# Substitutions in an antibody Fv against a Paenibacillus DUF2188 domain-containing protein

Target, the DUF2188 domain-containing protein from Paenibacillus: MEDERKHNIHITPGEDGGWDIQGSGGRKLSHHRTKEEAGHAGRAEAKKAHTELKIHNKDGRISESVSYGNDPFPPKG

Starting Fv, with heavy (H:) and light (L:) chains each numbered sequentially: VH: EVQLVESGGGLVQPGRSLRLSCTTSGFTLSKYIISWFRQAPGKGLEWVGFILTKSFGRTAEYAAFVKGRFTISRDDSRSIAYLQMTSLKPEDTAVYYCSRYNPYRPSDEYWGQGTLVTVSS VL: DILMTQTPLSLSVTPGQPASISCKSSQSLLKGYGITNLYWYLQKPGQSPQLLIYEVSKRVSGVPERFSGSGSGTDFTLKIRRVEAEDVGVYYCMQSSELPSTFGQGTKVEIK

All structures and binding effects were computed rather than measured.

## Variant 1

Modelling of L:p.Ser101Asp indicated impaired binding. This CDR-L3 serine had grazed target Asp59, whereas the aspartate found no stable partner, and L:Ser96 lost its hydrogen bond to Asp59. Repulsion between the carboxylates was a plausible cause.

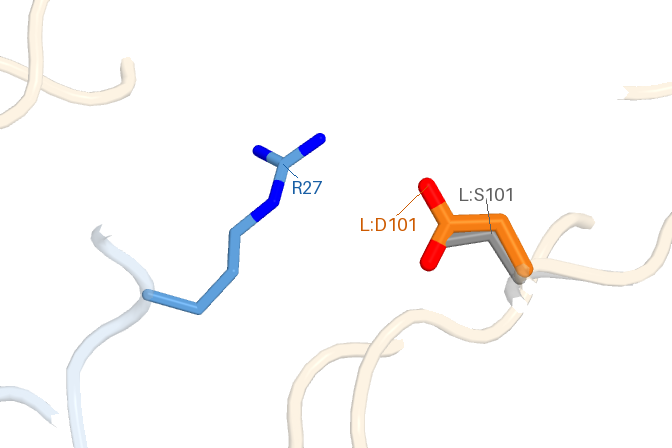
L:p.Ser101Asp with target Arg27, the old binder overlaid on the new pose (old side chain gray, new orange, target blue). Dashes in these pictures mark polar contacts in a single prediction; the description keeps to bonds found in a majority of the models.

## Variant 2

Predicted affinity after H:p.Phe56Tyr stood far below that of the parent sequence. The CDR-H2 phenylalanine had rested against target Thr12, Pro13, His56 and Gly60, perhaps leaving no room for a hydroxyl. The variant could not be placed reliably.

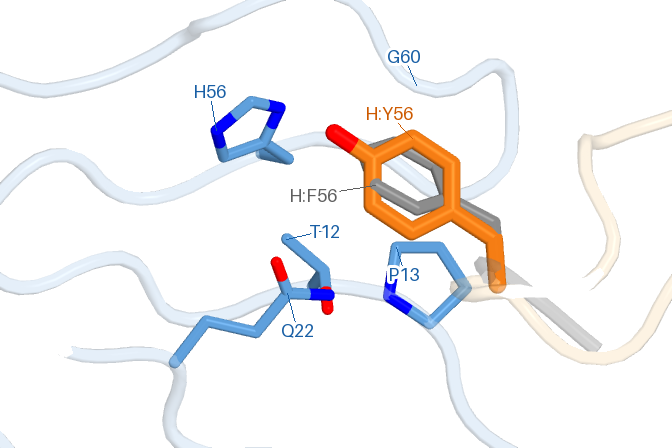
H:p.Phe56Tyr with target Thr12, Pro13, His56 and Gly60.

## Variant 3

Against the parent sequence, H:p.Lys31Asn + H:p.Ser107Gly was predicted to give a better binder, and both substitutions were carried forward. Neither position, in CDR-H1 and CDR-H3 respectively, touched the target consistently before or after. Contacts did not explain the gain, and neither substitution could be credited alone.

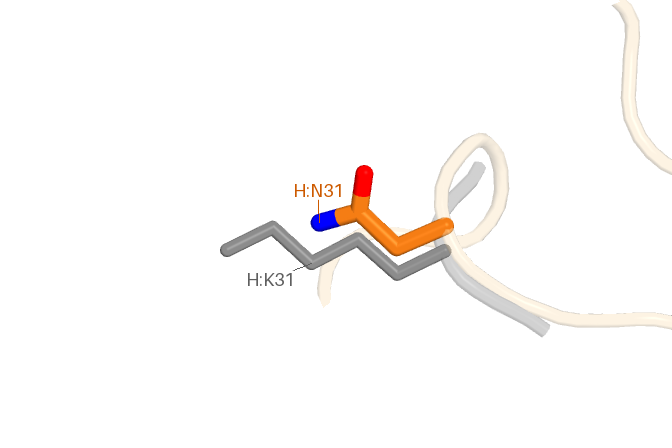
H:p.Lys31Asn, with no target residue near enough to draw.

## Variant 4

For predicted binding, H:p.Leu52Tyr + H:p.Tyr104Ser was very harmful. H:Leu52 in CDR-H2 had contacted target Pro13 and Asp59, while H:Tyr104 in CDR-H3 lay against target Arg5, His10 and His56 and hydrogen-bonded to Gln22. No dependable complex emerged, possibly through crowding at the first site, loss of the ring at the second, or both.

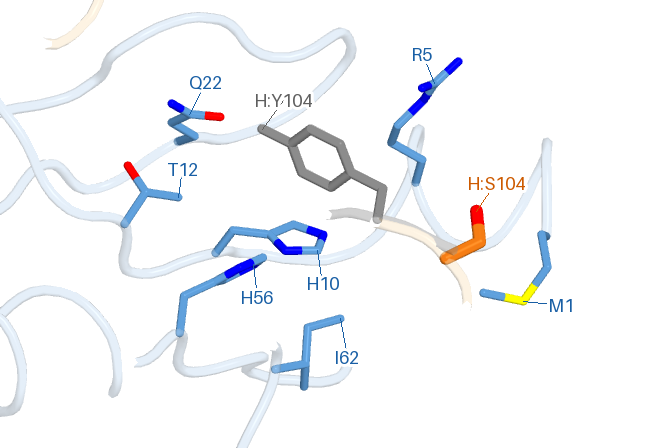
H:p.Tyr104Ser overlaid on the earlier pose, with target Arg5, His10, Gln22 and His56.

## Variant 5

Comparing H:p.Phe56Ile + H:p.Tyr104Gly with the parent sequence gave the parent a large advantage in computed binding. The pair removed both aromatic rings that had leaned on target His56, along with the tyrosine's hydrogen bond to Gln22. The binding mode became uncertain, and the two effects could not be separated.

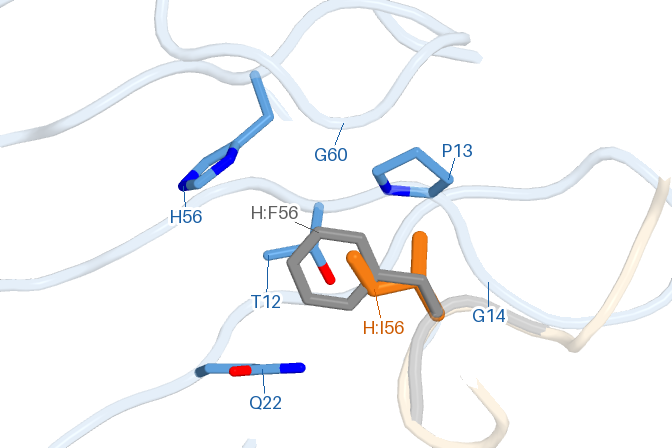
H:p.Phe56Ile overlaid on the earlier pose, with target Thr12, Pro13 and His56.

## Variant 6

With L:p.Tyr39Arg, the predicted strength of the interaction was essentially undisturbed, and the parent sequence was retained. The CDR-L1 tyrosine had lain against target Arg61 and hydrogen-bonded to it; arginine kept the packing but brought like charges together. L:Ser96 lost its bond to target Asp59, while L:Asn37 gained contact with Arg61, which may have compensated.

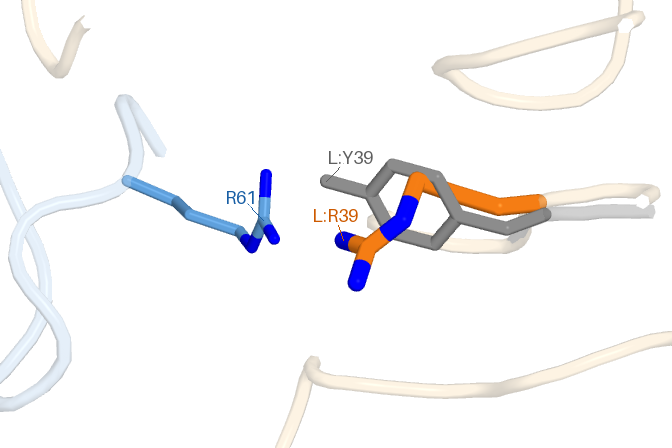
L:p.Tyr39Arg with target Arg61.

## Variant 7

Modelling of L:p.Tyr39His indicated severely impaired binding. The tyrosine had engaged target Arg61, but histidine gave no trustworthy arrangement to inspect. Since arginine had been tolerated, reach may have mattered more here than aromatic character.

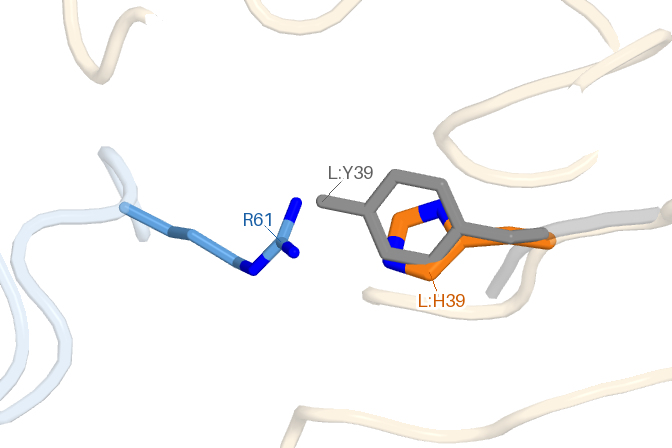
L:p.Tyr39His overlaid on the earlier pose, with target Arg61.

## Variant 8

Predicted affinity after L:p.Lys58Asn stood above that of the parent sequence, and the substitution was carried forward. Neither side chain at this CDR-L2 position held a lasting target contact. L:Asn37 gained packing against target Arg61, but that had also happened without net benefit in variant 6, so the cause remained unclear.

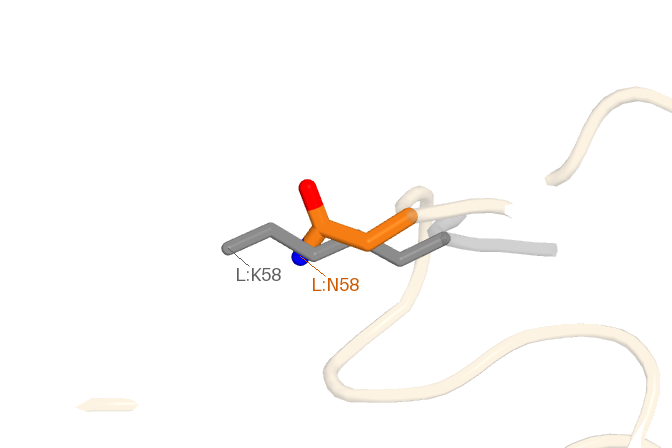
L:p.Lys58Asn, with no target residue near enough to draw.

## Variant 9

Against the parent sequence, H:p.Pro106Tyr was predicted to give a much poorer binder. The proline had sat against target Ile62, and the variant had no reliable placement. A bulky ring may have crowded this spot, or CDR-H3 may have needed proline's rigidity.

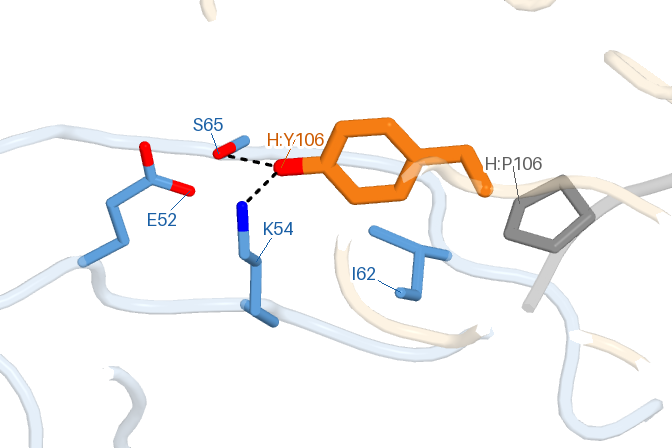
H:p.Pro106Tyr with target Glu52, Lys54, Ile62 and Ser65.

## Variant 10

For predicted binding, H:p.Phe56Leu was of little consequence, and it was not adopted. Leucine kept contact with target Thr12 but gave up Pro13, His56 and Gly60. H:Pro103 settled against target Gly60, while H:Ser55 lost its hydrogen bonds to Gln22. A smaller hydrophobe was apparently easier to accommodate than tyrosine's hydroxyl.

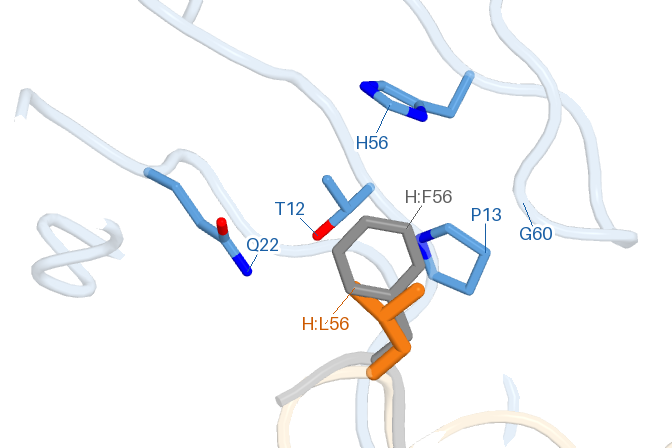
H:p.Phe56Leu with target Thr12, Pro13, His56 and Gly60.

## Variant 11

Between H:p.Gly57Arg + L:p.Tyr39Glu and the parent sequence, predicted binding favored the parent. The CDR-H2 glycine had only skimmed target Pro13, Gly14 and Glu15; arginine lay along the latter two and formed a salt bridge with target Asp20, but approached the positive Lys28. L:Glu39 replaced tyrosine's packing and hydrogen bond to target Arg61 with a salt bridge, and L:Ser96 lost its bond to Asp59. The new ion pairs apparently did not cover these costs.

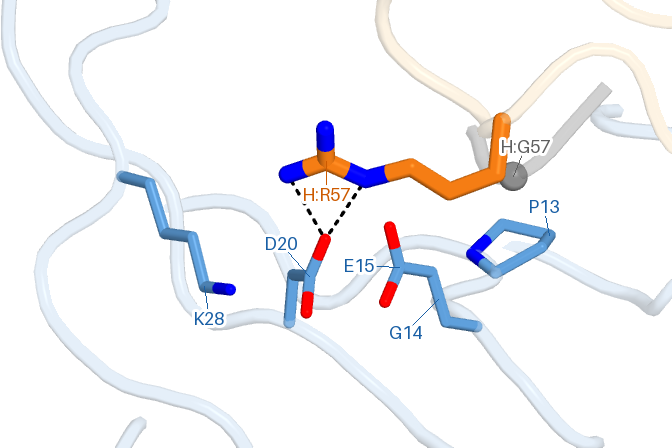
H:p.Gly57Arg with target Gly14, Glu15, Asp20 and Lys28.

## Variant 12

With H:p.Ile33Val + H:p.Tyr101Thr, the modelled interaction was badly undermined. H:Ile33 in CDR-H1 had covered target Gly60, and H:Tyr101 in CDR-H3 had supported Arg61; their shorter replacements merely brushed Asp59 and Arg61, respectively. H:Pro103 gained contact with target Gly60, but framework H:Glu61 lost its salt bridge to target Lys58. Looser packing was a likely explanation.

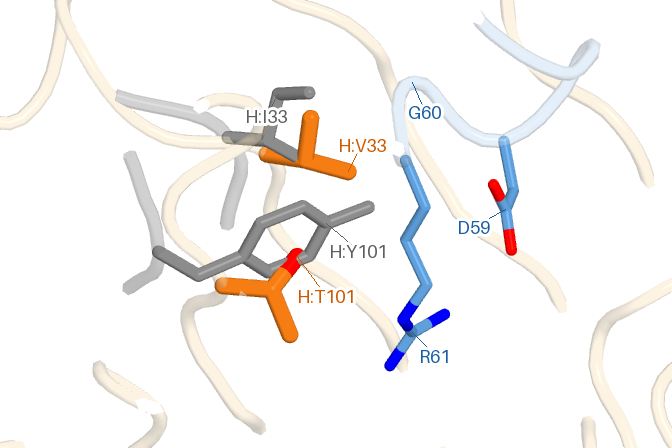
H:p.Ile33Val + H:p.Tyr101Thr with target Asp59, Gly60 and Arg61.

## Variant 13

Modelling of H:p.Phe50Lys + H:p.Pro106Glu indicated greatly impaired binding. H:Phe50 in CDR-H2 had lain against target Asp59, and H:Pro106 against Ile62. Burying charges at these packing sites was probably costly, even for lysine near an aspartate, but the structure was too uncertain to confirm this.

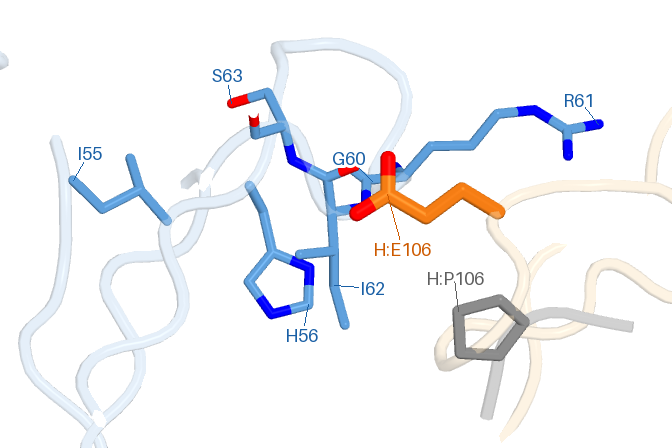
H:p.Pro106Glu overlaid on the earlier pose, with target His56, Arg61 and Ile62.

## Variant 14

Predicted affinity after H:p.Tyr101Phe fell far below that of the parent sequence. The ring still met target Arg61, and H:Ser55 lost a hydrogen bond to Gln22, a loss tolerated in variant 10. The tyrosine hydroxyl thus seemed important, although the contacts did not show why.

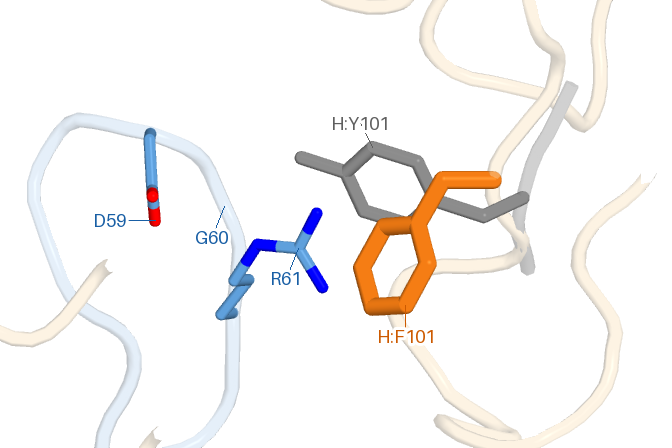
H:p.Tyr101Phe with target Asp59, Gly60 and Arg61.

## Variant 15

Against the parent sequence, H:p.Tyr101Asn was expected to leave a far weaker binder. Contact with target Arg61 disappeared at this position, the Fv shifted, and H:Ser55 again lost a bond to target Gln22. Together with the phenylalanine result, this suggested that neither a ring nor a polar group sufficed alone.

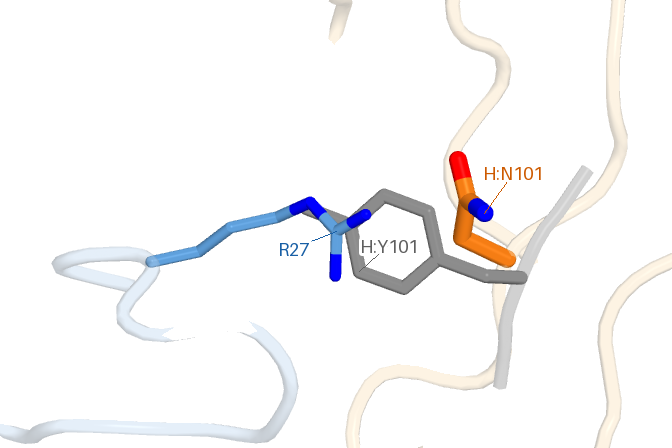
H:p.Tyr101Asn with target Arg27, the old binder overlaid on the new pose.

## Variant 16

For computed binding, H:p.Phe56Leu + H:p.Tyr101Phe was very harmful. Leucine retained only target Thr12, while H:Phe101 stayed against Arg61. H:Pro103 took over from H:Ile33 at target Gly60, and H:Ser55 lost a bond to Gln22. The single substitutions pointed to the missing hydroxyl as the main liability.

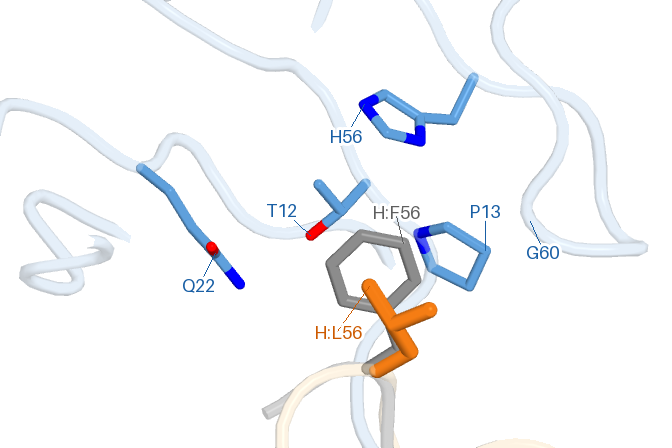
H:p.Phe56Leu with target Thr12, Pro13, Gln22, His56 and Gly60.

## Variant 17

Between H:p.Gly57Asp and the parent sequence, the predicted advantage went to the parent. Where glycine had made glancing contact, aspartate lay against target Glu15 and hydrogen-bonded to its backbone, but approached the negative Asp20. L:Ser96 gained a backbone hydrogen bond with target Asn57. However, H:Ser55 lost a bond to target Gln22, H:Phe56 left target His56, and H:Glu61 lost its salt bridge to target Lys58. Repulsion and these losses probably outweighed the gains.

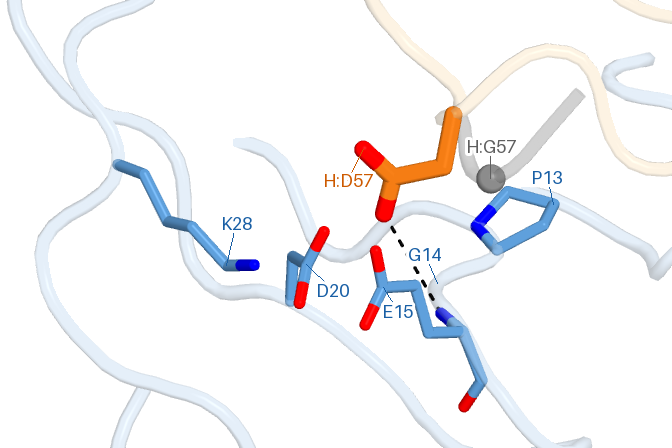
H:p.Gly57Asp with target Glu15, Asp20 and Lys28.

## Variant 18

With H:p.Pro103Tyr + L:p.Ser97Tyr, the predicted interaction was strongly undermined. Both original residues had touched the target only lightly. H:Tyr103 in CDR-H3 now pressed against target His10, His56 and Ile62, and L:Tyr97 in CDR-L3 made a backbone hydrogen bond with Asn57. The Fv shifted, however: H:Tyr104 left target His10, H:Ser55 lost a bond to Gln22, and H:Glu61 lost its salt bridge to target Lys58. The added bulk may have displaced existing contacts.

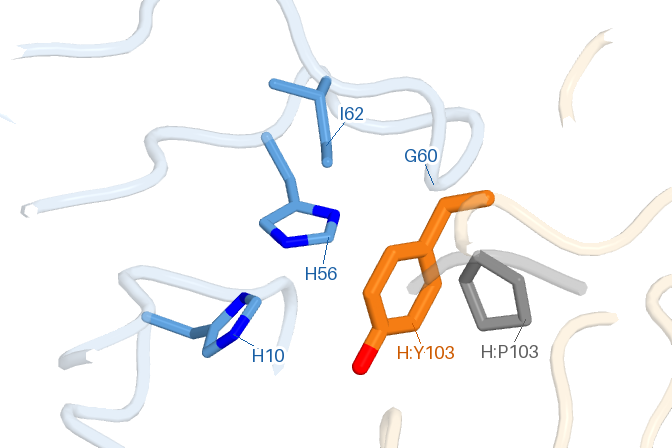
H:p.Pro103Tyr with target His10, His56, Gly60 and Ile62.

## What the predictions favor

The best design was variant 8, carrying H:p.Lys31Asn + H:p.Ser107Gly + L:p.Lys58Asn. It had a confidently modelled interface and was predicted to bind far better than the starting Fv.

Final sequence: VH: EVQLVESGGGLVQPGRSLRLSCTTSGFTLSNYIISWFRQAPGKGLEWVGFILTKSFGRTAEYAAFVKGRFTISRDDSRSIAYLQMTSLKPEDTAVYYCSRYNPYRPGDEYWGQGTLVTVSS VL: DILMTQTPLSLSVTPGQPASISCKSSQSLLKGYGITNLYWYLQKPGQSPQLLIYEVSNRVSGVPERFSGSGSGTDFTLKIRRVEAEDVGVYYCMQSSELPSTFGQGTKVEIK

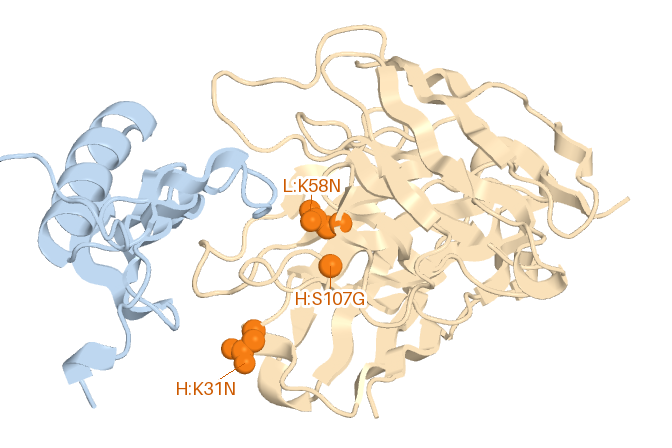
The final complex, with the target pale blue, the binder pale orange and the substituted side chains as orange spheres.

The predictions favor a binder that encloses the target loop from Asn57 to Ile62. Target Arg61 is held by H:Tyr101, the acidic H:Glu109, L:Asn37 and hydrogen bonds from L:Tyr39 and L:Ser96. Nonpolar H:Ile33, H:Phe50, H:Leu52 and H:Pro106 cover target Asp59, Gly60 and Ile62, while H:Glu61 pairs with target Lys58. On the adjoining target strands, H:Tyr104 meets His10 and His56 and joins H:Ser55 in bonding to Gln22, and L:Ile35 pairs its backbone with Ser63.

They favor tyrosine at H:101, a hydrophobe such as phenylalanine or leucine at H:56, proline at H:106, glycine at H:57, and a side chain at L:39 long enough to lie against target Arg61. They generally disfavor shrinking the CDR-H3 tyrosines or adding bulk or charge within the interface, even where new contacts form. The only predicted gains came from positions outside direct contact, with the interface residues left in place.